User: Which surface of the sulfur carrier protein ThiS from Verrucomicrobiota does this antibody Fv cover?

Target: MQILLNGEKRALDGPVSVRSLLESLGLAGKPVVVEKNQTALLPRELDSATLAEGDVIEVVQITAGG

Starting design: VH: QVQLQQSGAELMNPGASVKISCKSTGYDVTFLSMEWVKQRPGHGLEWMGEIDIFIGLTNHNEKFKGKAIFTADASSNTAYMELSSLTSEDSAVYYCARGSLDEPSSLEYWGQGTLVTVSA VL: DVLMTQTPLSLPVSLGDQASISCRSSQTLNSVEGTAFLEWYLQKPGQSPKLLIYKASNRASGVPDRVSGSGSGTDFTLKISRVEAEDLGVYYCFQSLKSPPTFGGGTKLEIK

This is the structural model for those sequences.
Amino acid sequence: MQILLNGEKRALDGPVSVRSLLESLGLAGKPVVVEKNQTALLPRELDSATLAEGDVIEVVQITAGG
Amino acid sequence: QVQLQQSGAELMNPGASVKISCKSTGYDVTFLSMEWVKQRPGHGLEWMGEIDIFIGLTNHNEKFKGKAIFTADASSNTAYMELSSLTSEDSAVYYCARGSLDEPSSLEYWGQGTLVTVSA
Amino acid sequence: DVLMTQTPLSLPVSLGDQASISCRSSQTLNSVEGTAFLEWYLQKPGQSPKLLIYKASNRASGVPDRVSGSGSGTDFTLKISRVEAEDLGVYYCFQSLKSPPTFGGGTKLEIK
């Protein structure tokens, strides 16, 4: 299946959680903000939110300004 | 080490409001939710809701919607819960808790609890 | 809401006994990847709850290996192989996959 990740197409092998996507990006355990189809996800929701064909995902890693 | 320090015990009249604070200290975990848990004497634990301190997004257990309001001050790493229209059913210990970046769904860190007593 | 049912409600033991606590959920706690989001907490008298087990079987930091968790789907078990005084208190299971997260009713482990 395919999603749009930060404006670019990405192929995925079947249904996965948002957390699994973050792991594949090397972002597991890092401070991020995730929007799925223009809805921000709470950190708890990353494990229960599943990706579907055509989902629009925005991921921003938060870098400490200080 | 991450530590959660809650405000002290409160003795309240029925119908009043109370605001409980929970300050995070240690390494910066402001990018995680602060979660709130109620424990009445002789009753178990109830999850009340959460606030993402960074973006301000909240999620309530529907049971506590209208009873509890969650706010935060990211600059001080402090979360707040305000309880309104207090009744004897609100007499309880209230905990703040939060996860880690590796396990945000787990409640690894807990405050010491804040006893709220609503007089008859 | 996901209902979490613990049995027994009270578990009297002698020190050194093996203890076993059951938790059953009204819905599967497995993610699409098959990870069970079930946790166990211990609350000693006068203290905050302490995380013991996450993801059904992983011990939190500082938890001795005589404490173990198992299970998946809707059926979970906490075992203590040799009960010590520091193990006494109330054990709660907790599901963290479905909103709202929910606790079980608790199991009091106490000296008989």

Advisor: It covers the stretch from A40 to T50, flanked by a hydrophobic patch at P31, V33 and I62 and by the segment from V16 to S20. Target residues have no prefix, while H: and L: mark the binder's heavy and light chains, each numbered sequentially. All structures and effects on binding described here are computed predictions, not laboratory measurements. Each design is built on the best so far, called the parent.

User: The first design has H:S33I, H:L57F, H:P104S and L:F37Y. In the parent, H:S33 grazes L42 and P43, H:L57 rests on A40 and L42, H:P104 on R19 and P43, and L:F37 on D47. What happens?

Advisor: The set is predicted to be very harmful, and the binder has no reliable placement. Added bulk or the loss of proline's rigidity could be responsible, but the swaps cannot be separated.

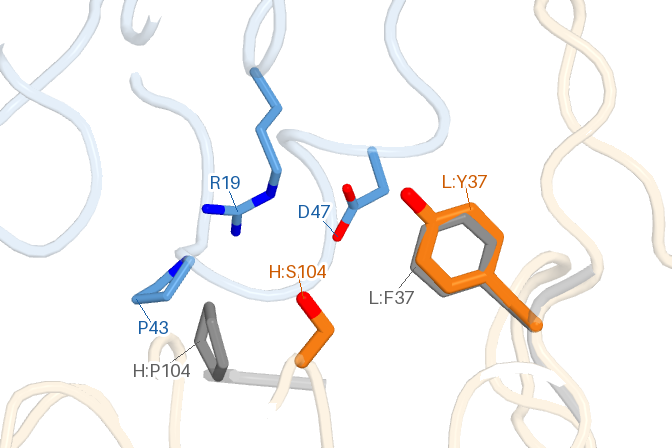
H:P104S and L:F37Y overlaid on the parent's pose near R19, P43 and D47, with old side chains gray, new ones orange and target residues blue. Each close-up shows one of several predicted models, with close polar atoms joined by dashes; the text counts only contacts that most of the models share.

User: What about H:F31M, H:E35Y, H:F54W and H:S105W? H:F31 covers P31 and I62, H:F54 covers V33 and I62, and H:E35 forms a salt bridge with R44. H:S105 hydrogen-bonds to D47 and, through its backbone, to R44.

Advisor: This design is predicted to bind far more weakly. Its pose is uncertain, though large rings plausibly fit poorly where polar residues held R44.

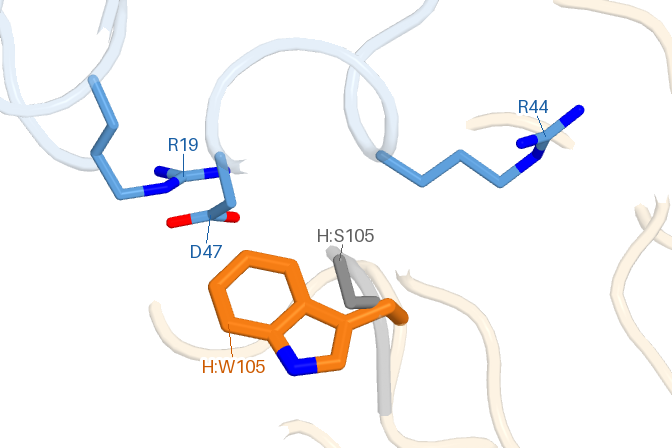
H:S105W beside R19, R44 and D47.

User: And H:S33N alone, at the serine that skims L42 and P43?

Advisor: It is predicted to be harmless but no real gain, so the parent stays. Both the asparagine and H:F31 now lie against P43, contact that apparently adds little.

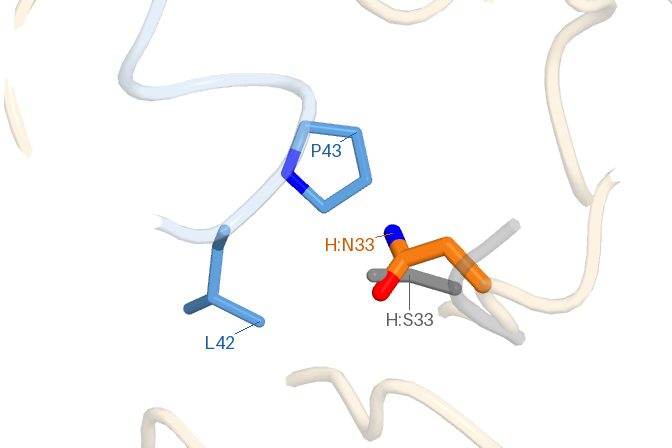
H:S33N with L42 and P43.

User: Next come H:F31I, H:E35G, H:L107Y and L:S31R. H:F31 meets P31 and I62, H:E35 pairs with R44, H:L107 brushes R44, and L:S31 brushes D47.

Advisor: The modelled interface deteriorates. L:R31 gains a salt bridge and hydrogen bond with D47, and H:I31 still covers P31 and I62. However, H:G35 and H:Y107 make no lasting contact, and H:S105 loses its bond to R44. The looser hold on R44 probably outweighs the gains.

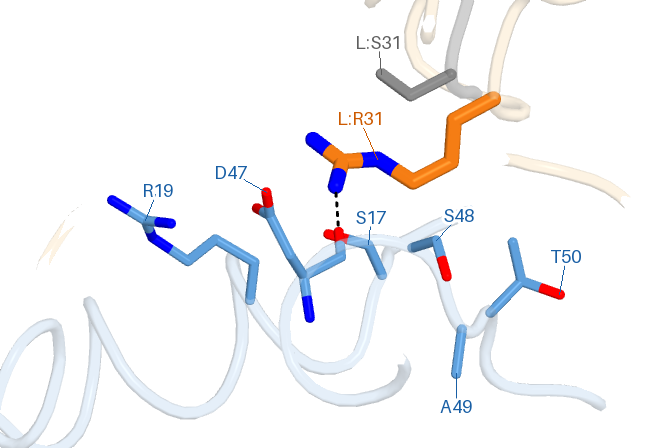
L:S31R among S17, D47, S48 and T50.

User: How do H:S105P, H:L107I and L:F94I fare? The serine bonds to R44 and D47, while the other two only just reach R44.

Advisor: They are predicted to destabilize the complex severely, leaving no trustworthy pose. Proline has neither a hydroxyl nor a backbone NH and restricts loop shape, making it a suspect, though an unproven one.

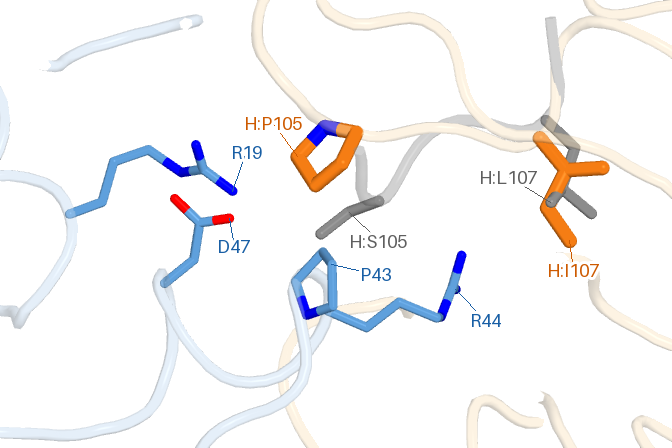
H:S105P and H:L107I near R19, P43, R44 and D47.

User: What does L:F37D do to the ring's contact with D47?

Advisor: The swap is predicted to be harmful. The aspartate makes no stable contact and L:L97 also leaves D47, although L:S96 gains a hydrogen bond to R44. The likely cost is trading a broad packing surface for a negative charge near another.

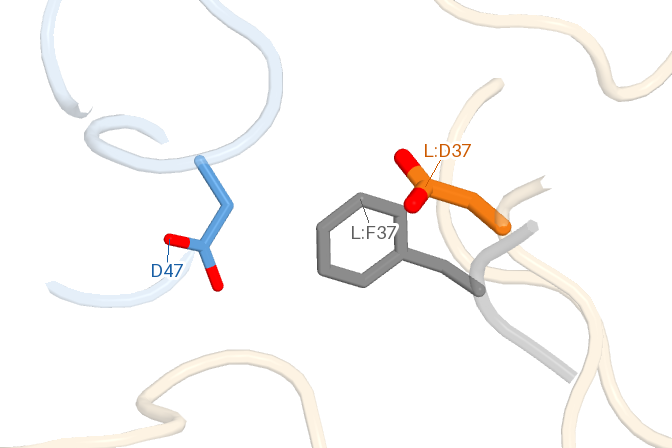
L:F37D beside D47.

User: Consider H:F31W, H:E50W, H:P104L and H:S105Q. H:E50 lies on L42 and forms a salt bridge with R44. The others contact P31 and I62, R19 and P43, and R44 and D47, respectively.

Advisor: Much weaker binding is predicted, with no dependable pose to explain it. Every replacement is larger, so crowding is a reasonable guess.

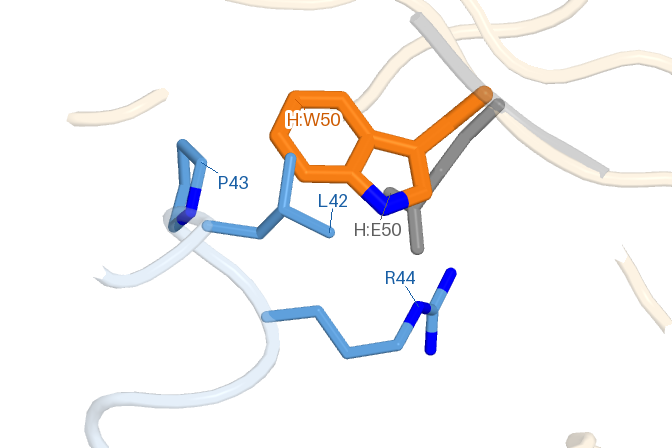
H:E50W overlaid on the parent's pose by L42, P43 and R44.

User: What of H:F31R, H:S33H and H:L107V? The phenylalanine sits on P31 and I62, the serine skims L42 and P43, and the leucine skims R44.

Advisor: Together they are predicted to destabilize the complex. H:R31 leaves its hydrophobic partners for P43 and the backbone of target V32, H:H33 leans on P43, and H:V107 stays marginal. The H:E50 salt bridge and some light-chain packing disappear. Uncovering the hydrophobic patch may contribute.

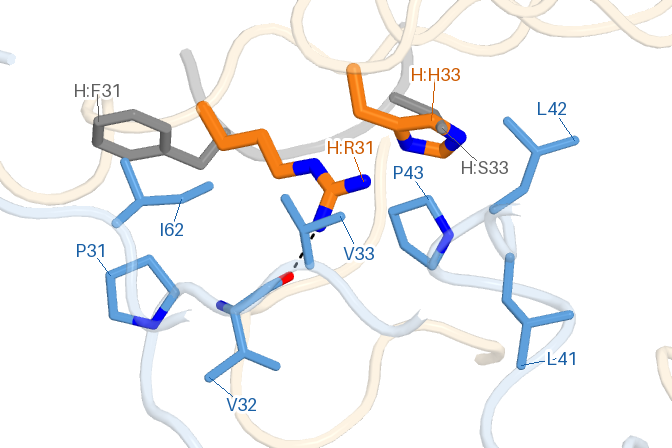
H:F31R and H:S33H with target P31, V32, P43 and I62.

User: And L:S96G, where the serine hardly reaches R44?

Advisor: The modelled interface improves, and this design becomes the parent. The glycine backbone hydrogen-bonds to R44, while H:E50 loses its salt bridge to that arginine. Removing the side chain probably lets R44 approach the main chain.

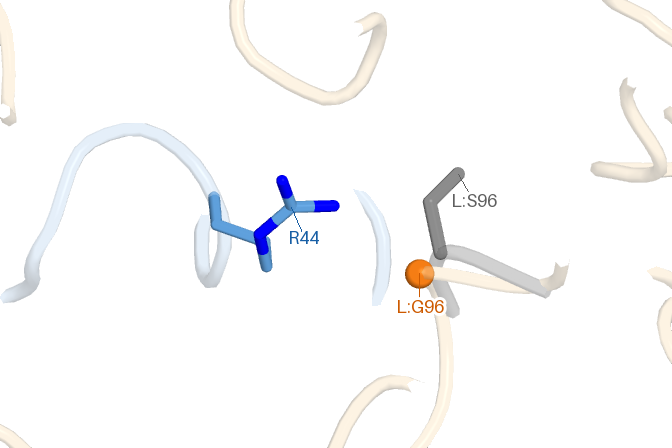
L:S96G next to R44.

User: Now take H:I55S, H:S105A, L:E33D and L:F37W. H:I55 grazes A40, H:S105 bonds to R44 and D47, L:E33 bonds to S17 and S20, and L:F37 rests on D47.

Advisor: This combination is predicted to be very harmful. H:S55 and L:D33 have no steady partners, H:A105 keeps the bond to R44 but not D47, and L:W37 covers D47 and S48. L:V32 and L:L97 both lose packing, so the larger ring may displace its neighbours, but nothing isolates it.

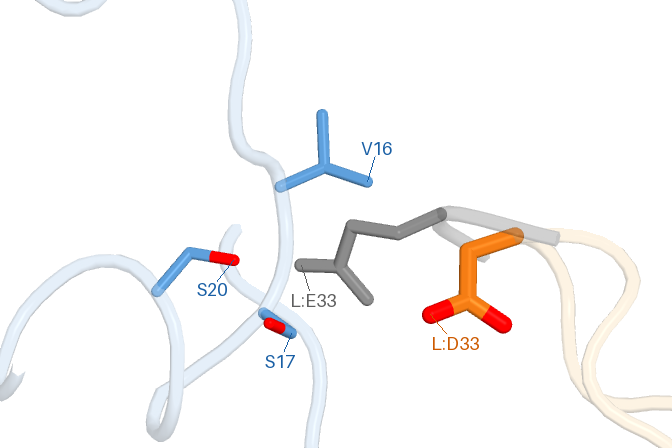
L:E33D near V16, S17 and S20.

User: What about H:E50D, H:D52F and L:F37Q? H:E50 lies against L42, H:D52 lightly touches L42 and P43, and L:F37 covers D47.

Advisor: The design is predicted to bind far more weakly and cannot be placed with confidence. Losing the ring over D47 may matter, as it seems to with L:F37D.

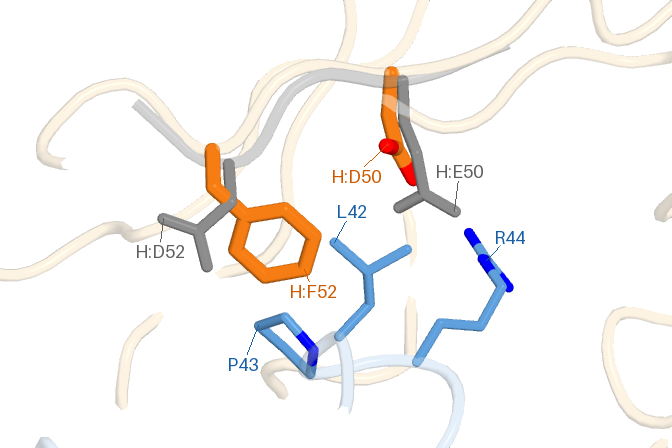
H:D52F and H:E50D overlaid on the parent's pose near L42, P43 and R44.

User: Another design has H:E35Y, H:L57P, L:F37I and L:G96P. H:E35 and L:G96 both hold R44, H:L57 meets L42, and L:F37 meets D47.

Advisor: The modelled interface deteriorates sharply. H:Y35 lies against R44 without pairing its charge, and the other new residues make only glancing contact. H:E50 regains its salt bridge, but H:S105 loses its backbone bond. Disrupted bonding around R44 and thinner packing probably both count.

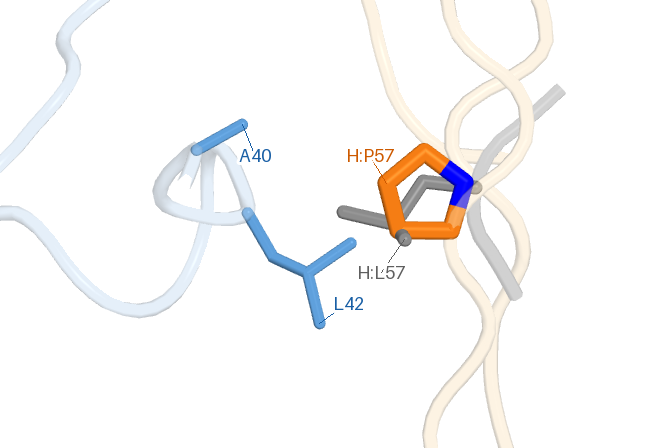
H:L57P with A40 and L42.

User: How about H:F31Y, L:S31Y and L:P101E? H:F31 covers P31 and I62, L:S31 brushes D47, and L:P101 sits against R44.

Advisor: These swaps are predicted to destabilize the complex greatly. No credible pose emerges, so the cause is unclear, but an extra acid near R44 is evidently no guarantee of improvement.

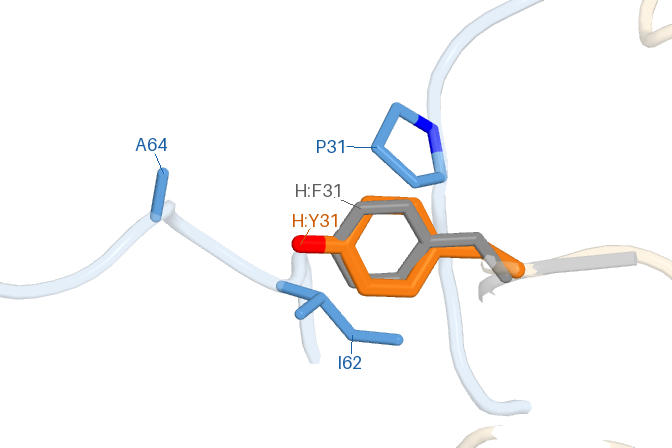
H:F31Y near P31, I62 and A64.

User: And H:P104I, L:V32F, L:G96W and L:P101D? H:P104 touches R19 and P43, L:V32 nestles among P15, V16, S17 and T50, and the other two contact R44.

Advisor: They are predicted to be highly harmful, and the binder's position is unresolved. Tryptophan may fill the room that glycine leaves for R44, though the other swaps could share the blame.

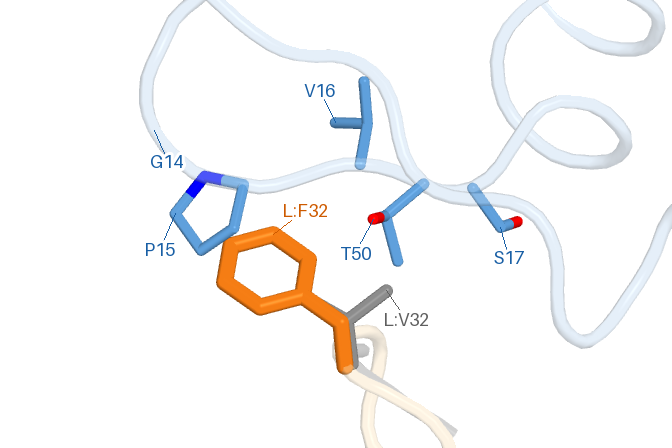
L:V32F overlaid on the parent's pose by P15, V16, S17 and T50.

User: What does H:S105F do alone, replacing the serine bonded to R44 and D47?

Advisor: It makes the modelled interface deteriorate greatly. The ring contacts R19, R44 and D47, but the hydrogen bonds are gone. A small residue seems necessary to bring this backbone close to R44.

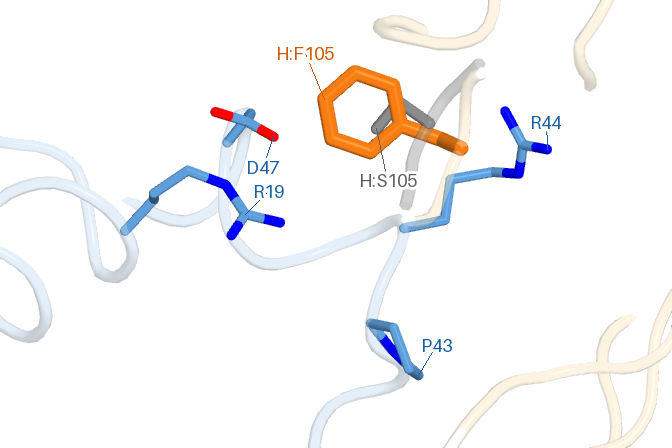
H:S105F among R19, P43, R44 and D47.

User: Next are H:D52S, L:S31N and L:E33D. H:D52 grazes L42 and P43, L:S31 grazes D47, and L:E33 bonds to S17 and S20.

Advisor: This design is predicted to bind more tightly and becomes the parent. L:N31 hydrogen-bonds to the backbone of D47, while H:S52 remains peripheral. L:D33 gives up S20 but here holds S17, so its earlier loss of contact depends on context. Asparagine's longer reach may help, as may removing a charge near L42, but neither is isolated.

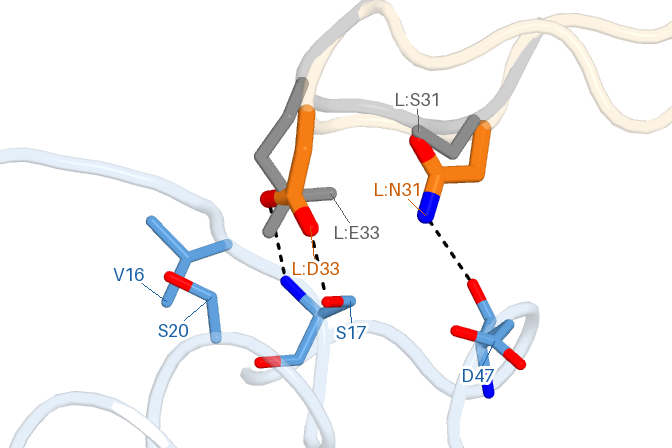
L:E33D and L:S31N with V16, S17, S20 and D47.

User: What follows from H:L32G, H:E50D, L:D33E and L:F94I? H:L32 skims P43, H:E50 rests on L42, L:D33 bonds to S17, and L:F94 skims R44.

Advisor: The set is predicted to be harmful. L:E33 recovers S20, but H:G32 and H:D50 make only faint contact, and L:I94 makes none that lasts. L:L97 also slips off D47. Smaller side chains may leave L42 and R44 less well enclosed.

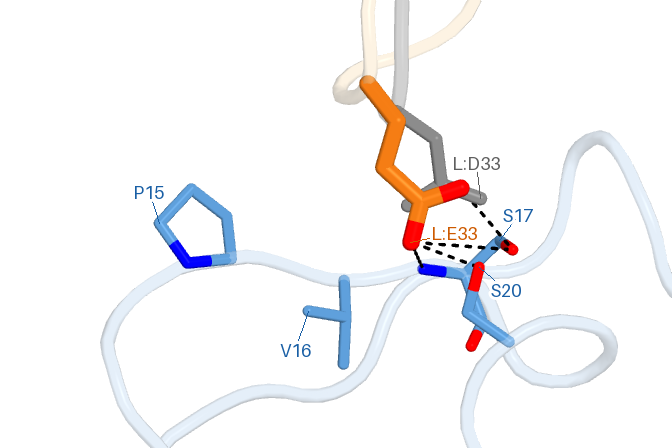
L:D33E near P15, V16, S17 and S20.

User: And H:V29S, H:S100N, L:T35I and L:A36N, where none of the old residues consistently touches the target?

Advisor: They are predicted to stabilize the complex and are carried forward. The new residues make no steady contact either. Elsewhere, H:S33 settles against P43, and H:E35 and L:F94 against R44, while H:F54 leaves V33 and H:S105 loses its bond to D47. A shift in loop shape is possible, but direct contacts do not explain the gain.

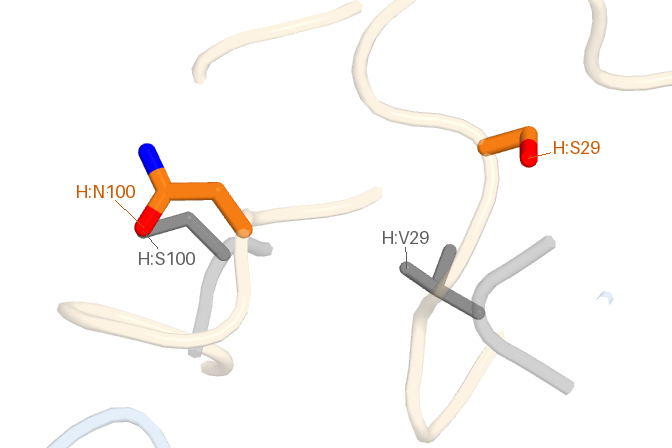
H:V29S and H:S100N, with the earlier binder overlaid on the new pose and no target residue close enough to draw.

User: Which design is best overall?

Advisor: It is the one carrying H:V29S, H:D52S, H:S100N, L:S31N, L:E33D, L:T35I, L:A36N and L:S96G. It is predicted to bind far more tightly than the start, with a confidently modelled interface.

Its sequence: VH: QVQLQQSGAELMNPGASVKISCKSTGYDSTFLSMEWVKQRPGHGLEWMGEISIFIGLTNHNEKFKGKAIFTADASSNTAYMELSSLTSEDSAVYYCARGNLDEPSSLEYWGQGTLVTVSA VL: DVLMTQTPLSLPVSLGDQASISCRSSQTLNNVDGINFLEWYLQKPGQSPKLLIYKASNRASGVPDRVSGSGSGTDFTLKISRVEAEDLGVYYCFQGLKSPPTFGGGTKLEIK

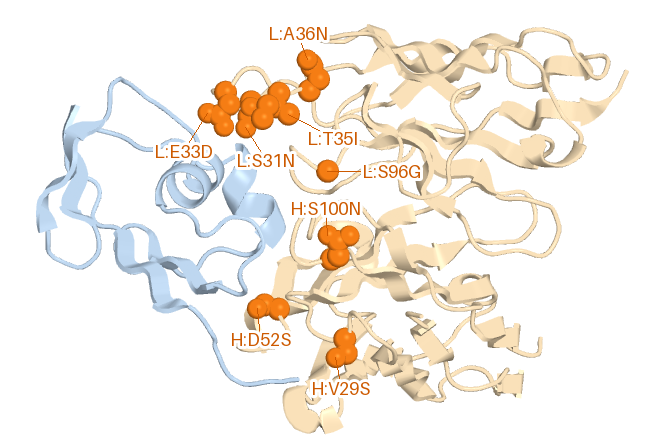
The whole final complex, with the target pale blue, the binder pale orange and side chains that differ from the start as orange spheres.

User: So what does this target want from a binder?

Advisor: The predictions favor a snug site for R44, with an acid at H:E35, packing from L:F94 and L:P101, a small serine at H:S105 whose backbone can bond, and glycine at L:G96 to leave room.

Around that site they favor nonpolar surfaces: L:F37 and L:L97 against D47, H:L57 on A40 and L42, H:P104 on R19 and P43, and L:V32 beside V16 and T50. H:L32, H:F54, H:I55 and H:L101 cover the patch of P31, V33 and I62. Short polar side chains supply hydrogen bonds, from L:N31 to the D47 backbone and from L:D33 to S17.

The clearest things to avoid are a bulky ring replacing H:S105 and an acid replacing L:F37. Replacing H:E35 or the interface prolines also looks unfavorable, though that evidence comes only from combined swaps.